# A nanobody against a PIN domain nuclease from Bacteroidota

The site on this Bacteroidota PIN domain nuclease poses a problem of mixed chemistry. Nonpolar side chains on its helices lie beside a strongly acidic stretch and a few polar amides, so a binder must cover hydrocarbon while finding partners for the charged and polar groups nearby. Every structure and every effect on binding described here is computed, not measured.

Target sequence: MKILLDTHVFIWFAEDDPRLPDEMKRIIEKPWHQVCVSYATFWKIALMVQSGELPASASITEMMEQTIDNGIEIVPLKLEHISRLGTLESHHEEIFERMLAAQALAENLIIVSDNPVYQAYGVPKLWSTPK

Starting nanobody: QVQLVESVGGLVQPGDSLRLSCAASGPDVDYYSFAWFRQVPGKEREFVSHINRYGRIYYADSVEGRFTISRDSAKRTVYLQMNTLAPEDTAAYYCAAMFFFSPRHRNKNLYSSWGQGTLVTVSS

Predicted structure:
């Protein structure tokens, strides 16, 4: 499958954070998935570093390089994605999640997230509740 | 960037135990994940053990049950307790650190900081 990680899911996965259910980690790690992360996610990470939510010890460039080296594709922001963002219904105000939804619709991606808002945008969502 | 300094290794007999330590210094040490790798001359470094900042621990199959990794955040030190040592454990042992990517903890290319290495010899 071609899957797009939500920002917090990407961070949990990258840090091996126990908040990511082990079942979801195993799904993301399957070698037949085309795993993607958006430039919008790195934009949000840069703001989190600036705000102190993440430490400043590694550069955004290094994080992006490590992402590519892990076999994760980075989805750039395209005019089509921005155009699609402008036509989304207003289900919530989170700009980064709205951009991810727009990109997923434009690129036919399945979003990996526990956030129910993606269903409201009509984006296919992948999330499994652990036993 | 964190800097890593391993303790002195040693020469031991089969069945002996040895504890290695790795002192970590620099900014944001508590956010790093740490690992031990080992290298026999002429071979690539191989994964031994990993501990992330949340305390999740992984071992290579060859050492599981014999080796124990731990970290002490107050002392900024990572330990490798090596029990029941055998001649095949003879290698240079390296402490390594990665900041961002823990899920591929066995991949040496994702570790950004490395110690100088310390030799452990188990007599044959």
């Amino acid at each position: 499958m071609k899957i797009l990680l939500d920002t917090h899911v990407f961070i949990w996965f990258a840090e091996d954070d126990p908040r990511l259910p082990d079942e979801m980690k195993r799904i993301i790690e399957k070698p037949w998935h085309q795993v993607c992360v958006s430039y919008a996610t790195f934009w949000k990470i840069a703001l989190m570093v600036q705000s102190g939510e993440l430490p400043a010890s590694a550069s955004i460039t290094e994080m992006m390089e490590q992402t590519i080296d892990n076999g994760i594709e980075i989805v750039p922001l395209k005019l089509e994605h921005i155009s699609r963002l402008g036509t989304l219904e207003s289900h919530h105000e989170e700009i980064f999640e709205r951009m991810l939804a727009a990109q997923a619709l434009a690129e036919n991606l399945i979003i990996v997230s526990d956030n129910p808002v993606y269903q409201a945008y009509g984006v296919p969502k992948l999330w499994s509740t652990p036993k | 960037q964190v800097q890593l300094v391993e303790s002195v290794g040693g020469l031991v007999q089969p069945g002996d135990s040895l504890r290695l330590s790795c002192a970590a210094s620099g900014p944001d040490v508590d956010y790093y994940s740490f690992a031990w790798f080992r290298q026999v001359p002429g071979k690539e470094r191989e994964f031994v053990s990993h501990i992330n900042r949340y305390g999740r621990i992984y071992y290579a199959d060859s050492v599981e049950g014999r080796f124990t990794i731990s970290r002490d955040s107050a002392k900024r030190t990572v330990y490798l307790q090596m029990n029941t040592l055998a001649p095949e454990d003879t290698a240079a042992y390296y402490c390594a650190a990665m900041f961002f990517f823990s899920p591929r903890h066995r991949n040496k290319n994702l570790y950004s900081s490395w110690g100088q290495g310390t030799l452990v010899t188990v007599s044959s």

Residues are numbered sequentially along each chain, not by an antibody scheme. In the starting model, the binder's CDR2 loop faces the acidic stretch at target E15, D16 and D17, CDR3 lays phenylalanines against the nonpolar surface, and CDR1 rests on target P55. Each mutant is made from the running best, initially this design, and compared with it.

## F99M and L110E

If F99M and L110E are tested together, the mutant should come out behind the running best. Binder F99, in CDR3, packs against target P55, A58 and M63, while L110 only grazes target Q66 and N70. The mutant has no reliably modelled pose, and the cost of losing the ring cannot be separated from that of adding a charge.

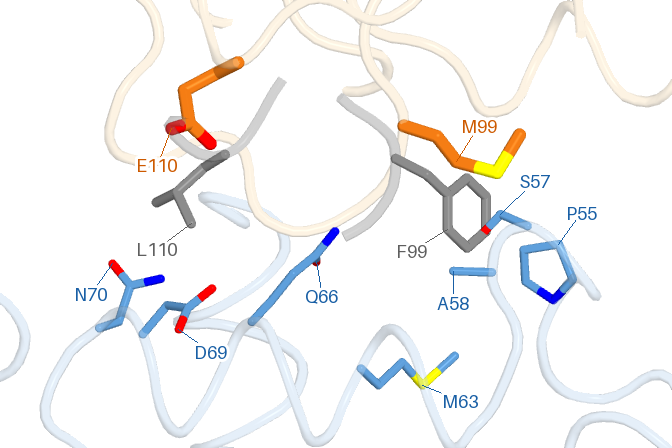
F99M and L110E near target P55, A58, M63, Q66 and N70, with old side chains gray, new ones orange and target residues blue. Dashes in these pictures mark polar contacts in a single prediction; the description keeps to bonds found in a majority of the models.

## Y54N

The model suggests that Y54N leaves affinity far lower than before. This CDR2 tyrosine hydrogen-bonds to target E15 and D17 and lies against D17 and P18. No dependable pose emerges for asparagine, which can form hydrogen bonds but probably lacks the reach and flat surface needed.

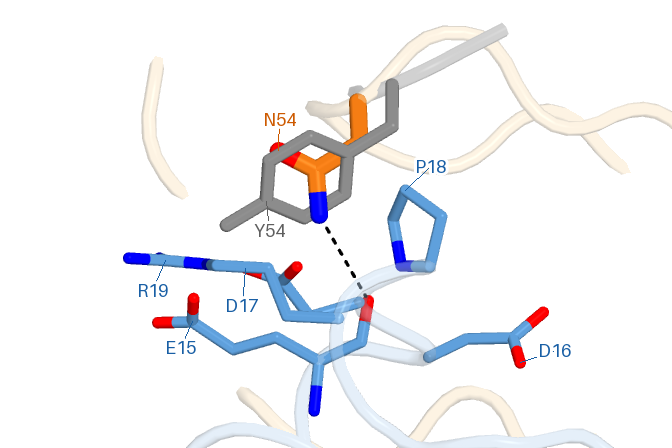
Y54N beside target E15, D17 and P18.

## R56S

Bearing R56S, the binder is predicted to bind much less strongly. The CDR2 arginine forms salt bridges with target D16 and D22, despite the like charge of target K25 nearby. Short, neutral serine cannot replace those ion pairs, which may be why the model finds no settled pose.

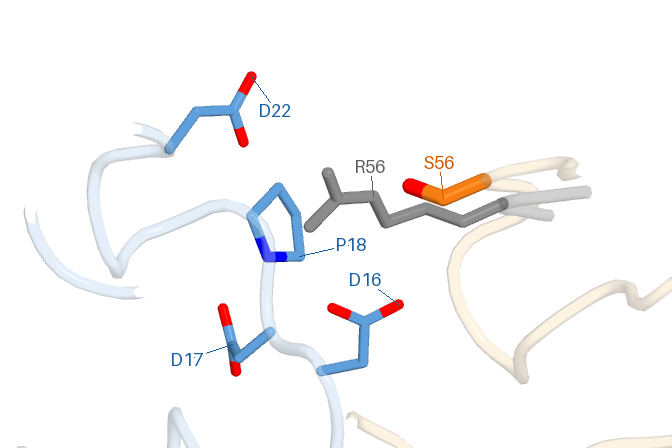
R56S beside target D16 and D22.

## R53E

In the R53E mutant, predicted recognition is far poorer. Binder R53, also in CDR2, forms a salt bridge with target E15. Glutamate presumably turns that attraction into repulsion, and the complex cannot be modelled with confidence.

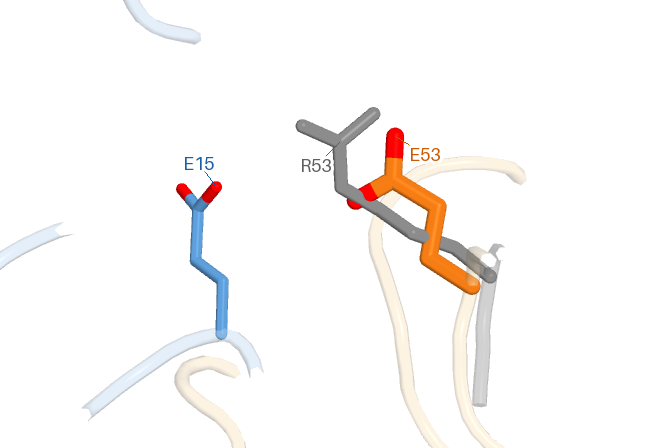
R53E opposite target E15.

## R53N and R104H

Think of R53N with R104H as a large predicted downgrade. The first edit removes the charge paired with target E15; the second replaces a CDR3 arginine that touches and hydrogen-bonds to target N70. The pose becomes uncertain, and neither edit can be blamed alone.

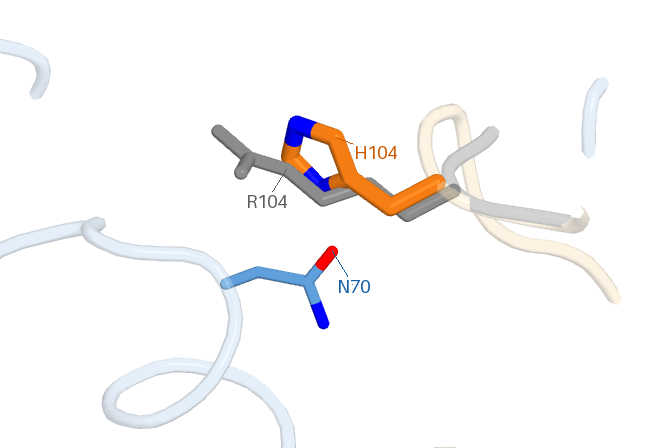
R104H near target N70, with the mutant laid onto the earlier design's pose.

## R104G

Carrying R104G, the binder is expected to bind better than the running best, and the edit is kept. Glycine gives up the hydrogen bond and packing with target N70, barely brushing it. The contacts do not explain the gain, though a freer backbone might help CDR3 settle.

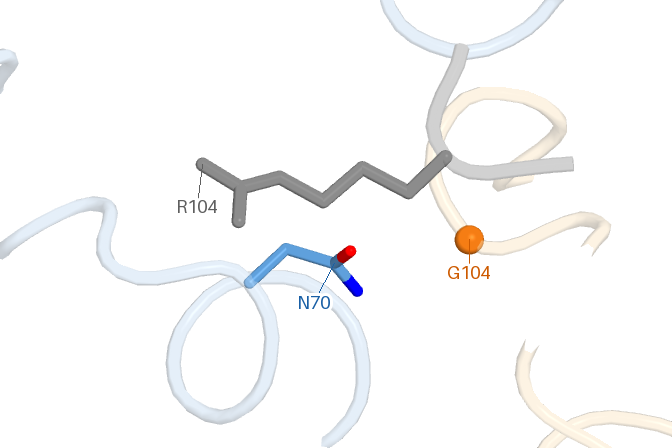
R104G beside target N70.

## R53K and M98S

If R53K and M98S are tested together, the mutant should come out ahead, so both are carried forward. Lysine preserves the salt bridge with target E15 and also packs against that residue. In CDR3, M98 has no lasting target contact, whereas serine lightly touches target Q66. Either edit, or both, could account for the gain.

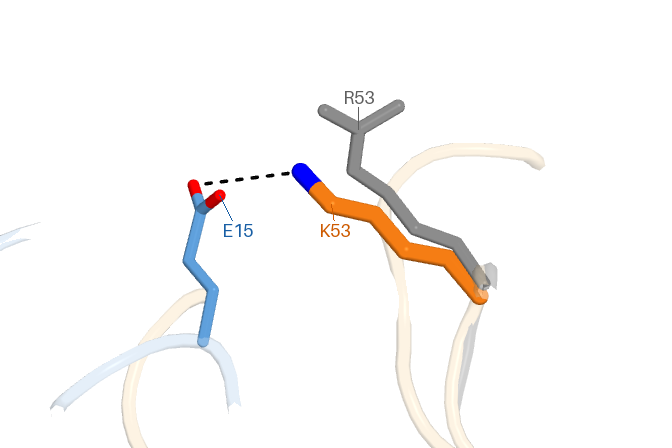
R53K opposite target E15.

## F101M

The model suggests that F101M leaves affinity about where it was, and it is not adopted. The CDR3 ring contacts target F10, A14, Q66, T67, N70 and I72. Methionine retains A14, Q66 and N70 and adds a backbone hydrogen bond to Q66. New contacts from binder G104 and L110 may help offset the lost packing.

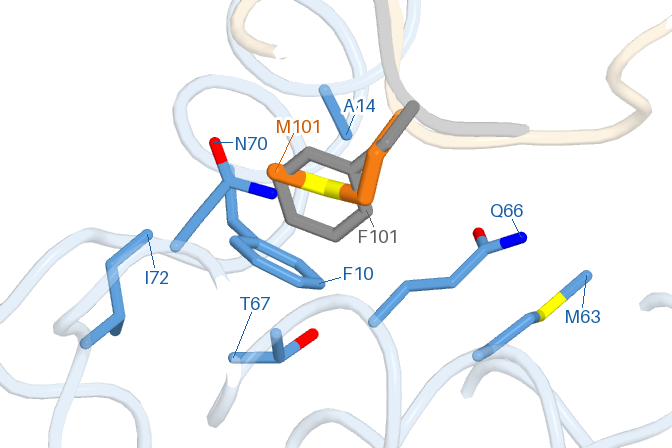
F101M among target F10, A14, Q66, T67, N70 and I72.

## Y58P

Bearing Y58P, the binder is predicted to bind less strongly. The CDR2 tyrosine hydrogen-bonds to target D16 and K25, while proline makes no steady contact. The missing hydroxyl is a likely cause, although proline may also distort the backbone: binder K53 and Y54 both lose packing against target E15.

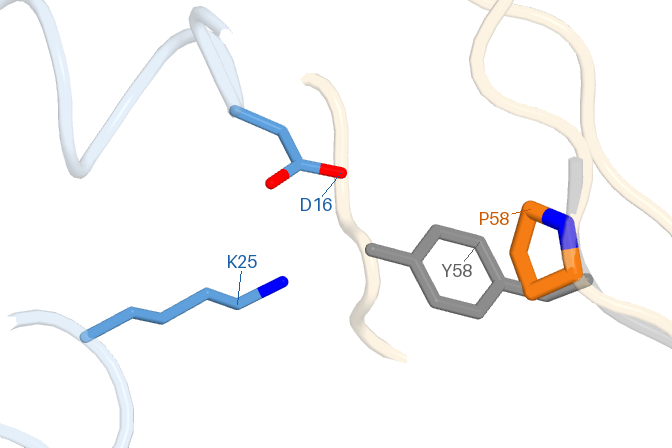
Y58P near target D16 and K25.

## F99L

In the F99L mutant, modelled recognition is far poorer. Phenylalanine rests on target P55 and A58; leucine keeps A58 but trades P55 for S57. Binder D28 also loses P55, and F100 and F101 each give up some packing. The ring's shape seems to help seat neighbouring residues as well as itself.

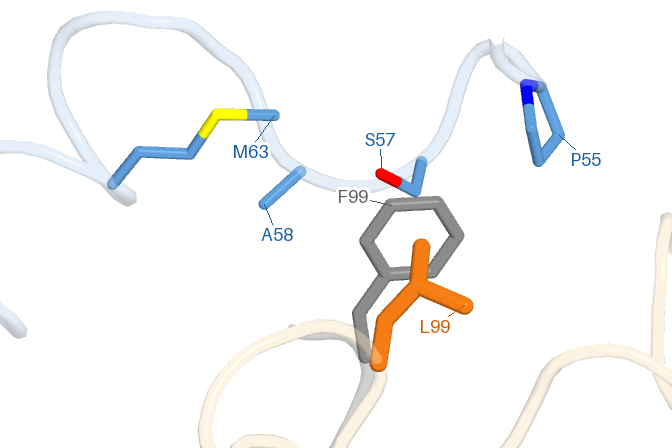
F99L beside target P55, S57 and A58.

## F100W

Think of F100W as a roughly neutral edit for predicted binding; the running best stands. Tryptophan preserves this CDR3 position's packing on target F10, A14, E15 and M63 and adds a hydrogen bond to E15. Binder F101 loses contact with target F10, which may cancel the benefit.

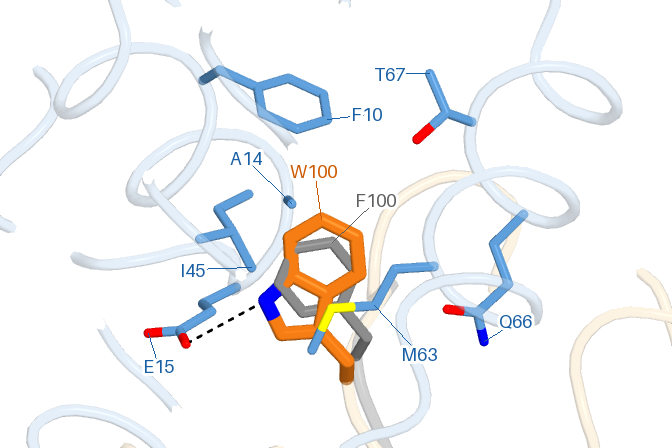
F100W among target F10, A14, E15 and M63.

## L110Q

Carrying L110Q, the binder is expected to bind much like the running best, which stays unchanged. Leucine skims target Q66, D69 and N70, while glutamine hydrogen-bonds to N70. At the rim of an interface, such a bond may do little more than replace one with water.

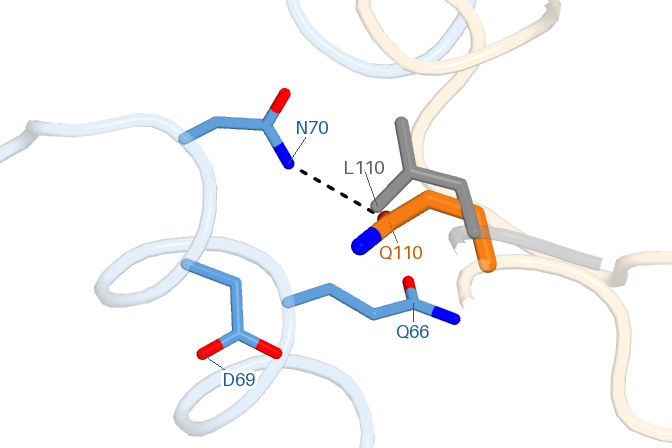
L110Q near target Q66, D69 and N70.

## D28G and K53R

If D28G and K53R are tested together, the mutant should fall behind the running best. In CDR1, D28 packs on target P55 and hydrogen-bonds to S57, which glycine scarcely touches. Arginine at binder position 53 keeps the salt bridge with target E15 but loses lysine's packing. Either loss could contribute.

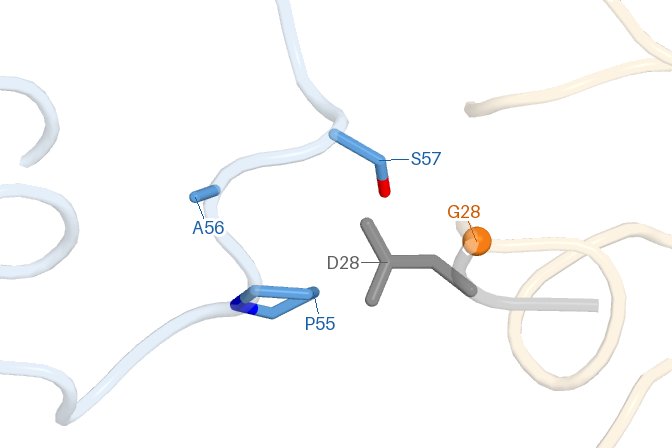
D28G beside target P55 and S57.

## S98Y

The model suggests that S98Y leaves affinity lower than before. Serine's light touch on target Q66 disappears, and tyrosine finds no stable partner. Despite new contacts elsewhere, binder P103 loses its packing on target F13 and A14, suggesting that the bulky ring shifts CDR3.

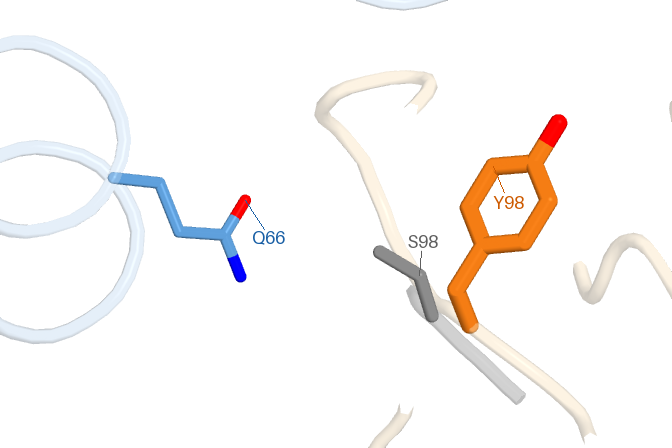
S98Y near target Q66.

## F100L

Bearing F100L, the binder is predicted to bind much less strongly. Leucine still meets target A14 and M63 but no longer reaches F10 or E15. Since tryptophan is tolerated here, the position appears to need a broad aromatic face, beyond mere hydrophobicity.

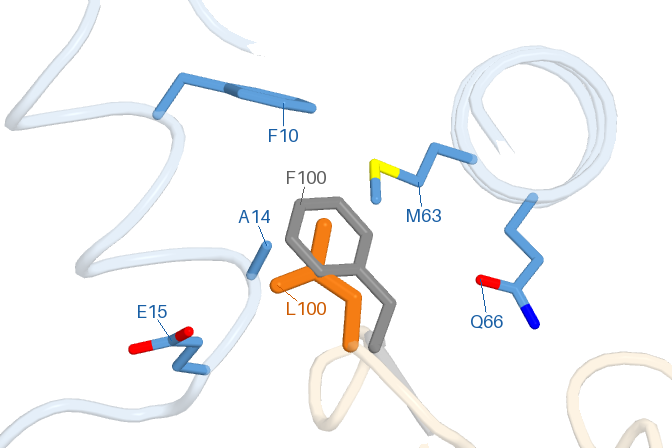
F100L among target F10, A14, E15 and M63.

## P103T

In the P103T mutant, predicted recognition is far better, and it becomes the running best. Proline in CDR3 simply packs on target F13 and A14. Threonine keeps that packing, hydrogen-bonds to the F13 backbone, and uses its own backbone to bond with the A14 backbone and with N70.

Proline has neither a hydroxyl nor a backbone NH, so threonine plausibly gains by satisfying polar groups that proline cannot. Binder F100 also reaches target I11, although binder Y58 loses its bond to target K25.

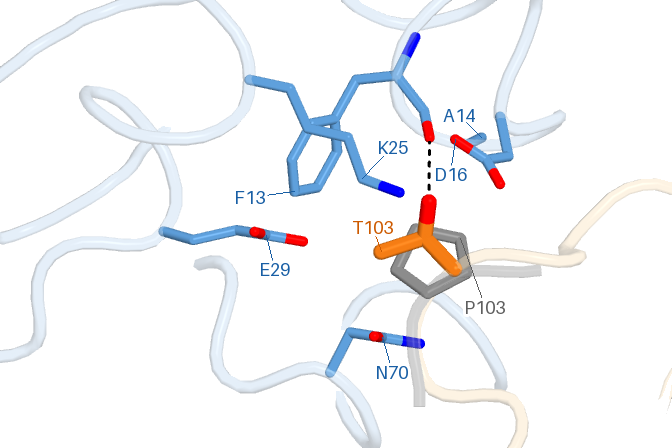
P103T beside target F13, A14 and N70.

## T103M

Think of T103M as a large predicted downgrade. Methionine keeps the backbone bond to target A14 and extends its packing to N70 and I72, but loses the hydrogen bonds to F13 and N70. Binder Y31 also loses contact with target E15 and L54. Extra nonpolar surface is evidently a poor substitute for threonine's compact polar fit.

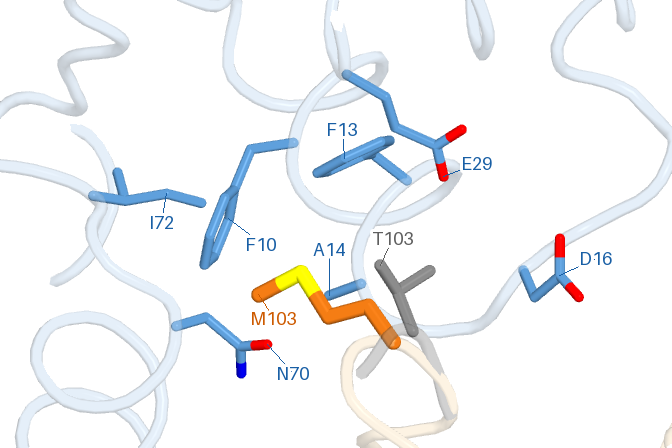
T103M among target F13, A14, N70 and I72.

## N52R

Carrying N52R, the binder is expected to bind far worse than the running best. This CDR2 asparagine hydrogen-bonds to the backbone of target E15 and D16. Arginine yields no trustworthy pose: its charge suits the acidic neighbourhood, but it is probably too long for so close an approach.

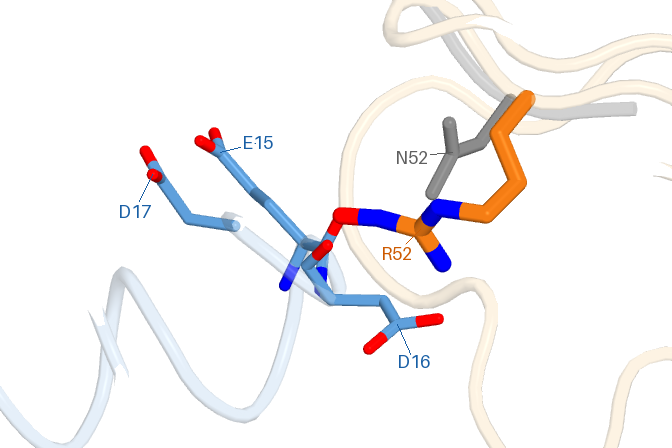
N52R beside target E15 and D16.

## The resulting design

The best design overall carries R53K, M98S, P103T and R104G. It is predicted to bind far better than the starting nanobody, with a confidently modelled interface.

Final nanobody: QVQLVESVGGLVQPGDSLRLSCAASGPDVDYYSFAWFRQVPGKEREFVSHINKYGRIYYADSVEGRFTISRDSAKRTVYLQMNTLAPEDTAAYYCAASFFFSTGHRNKNLYSSWGQGTLVTVSS

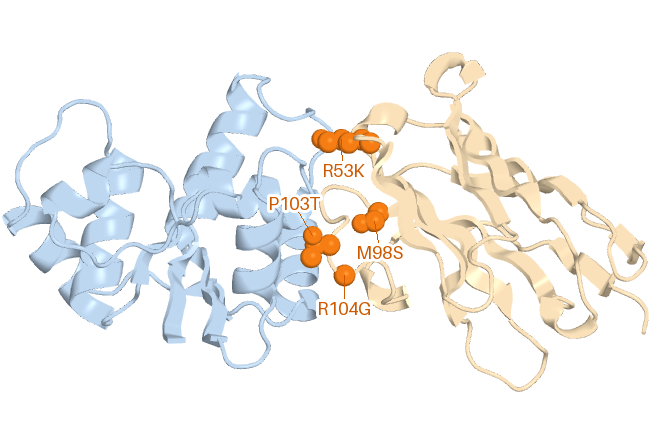
The whole final complex, with the target pale blue, the binder pale orange and side chains that differ from the start as orange spheres.

## What this target wants

Against the acidic stretch, the predictions favor positive charge at particular CDR2 positions: lysine or arginine at 53 for target E15, and arginine at 56 for target D16 and D22. Around them belong a compact asparagine at 52, bonding to the target backbone, and hydrogen-bonding tyrosines at 54 and 58.

On the nonpolar surface, they favor aromatic rings in CDR3: phenylalanine at 99 against target P55 and A58, and phenylalanine or tryptophan at 100 against target F10, A14 and M63. Binder position 101 accepts methionine as well as phenylalanine. Threonine at 103, which combines packing with hydrogen bonds to the backbone of target F13 and A14, is favored over both proline and methionine. Glycine suits binder position 104, serine is preferred to tyrosine at 98, and 110 takes leucine or glutamine.

The predictions weigh against an acid facing target E15, shortened side chains at binder positions 54 and 56, proline at 58, leucine at 99 or 100, and extra bulk at 52 or 103. An added hydrogen bond or a complementary charge appears to help only when it fits the surrounding packing.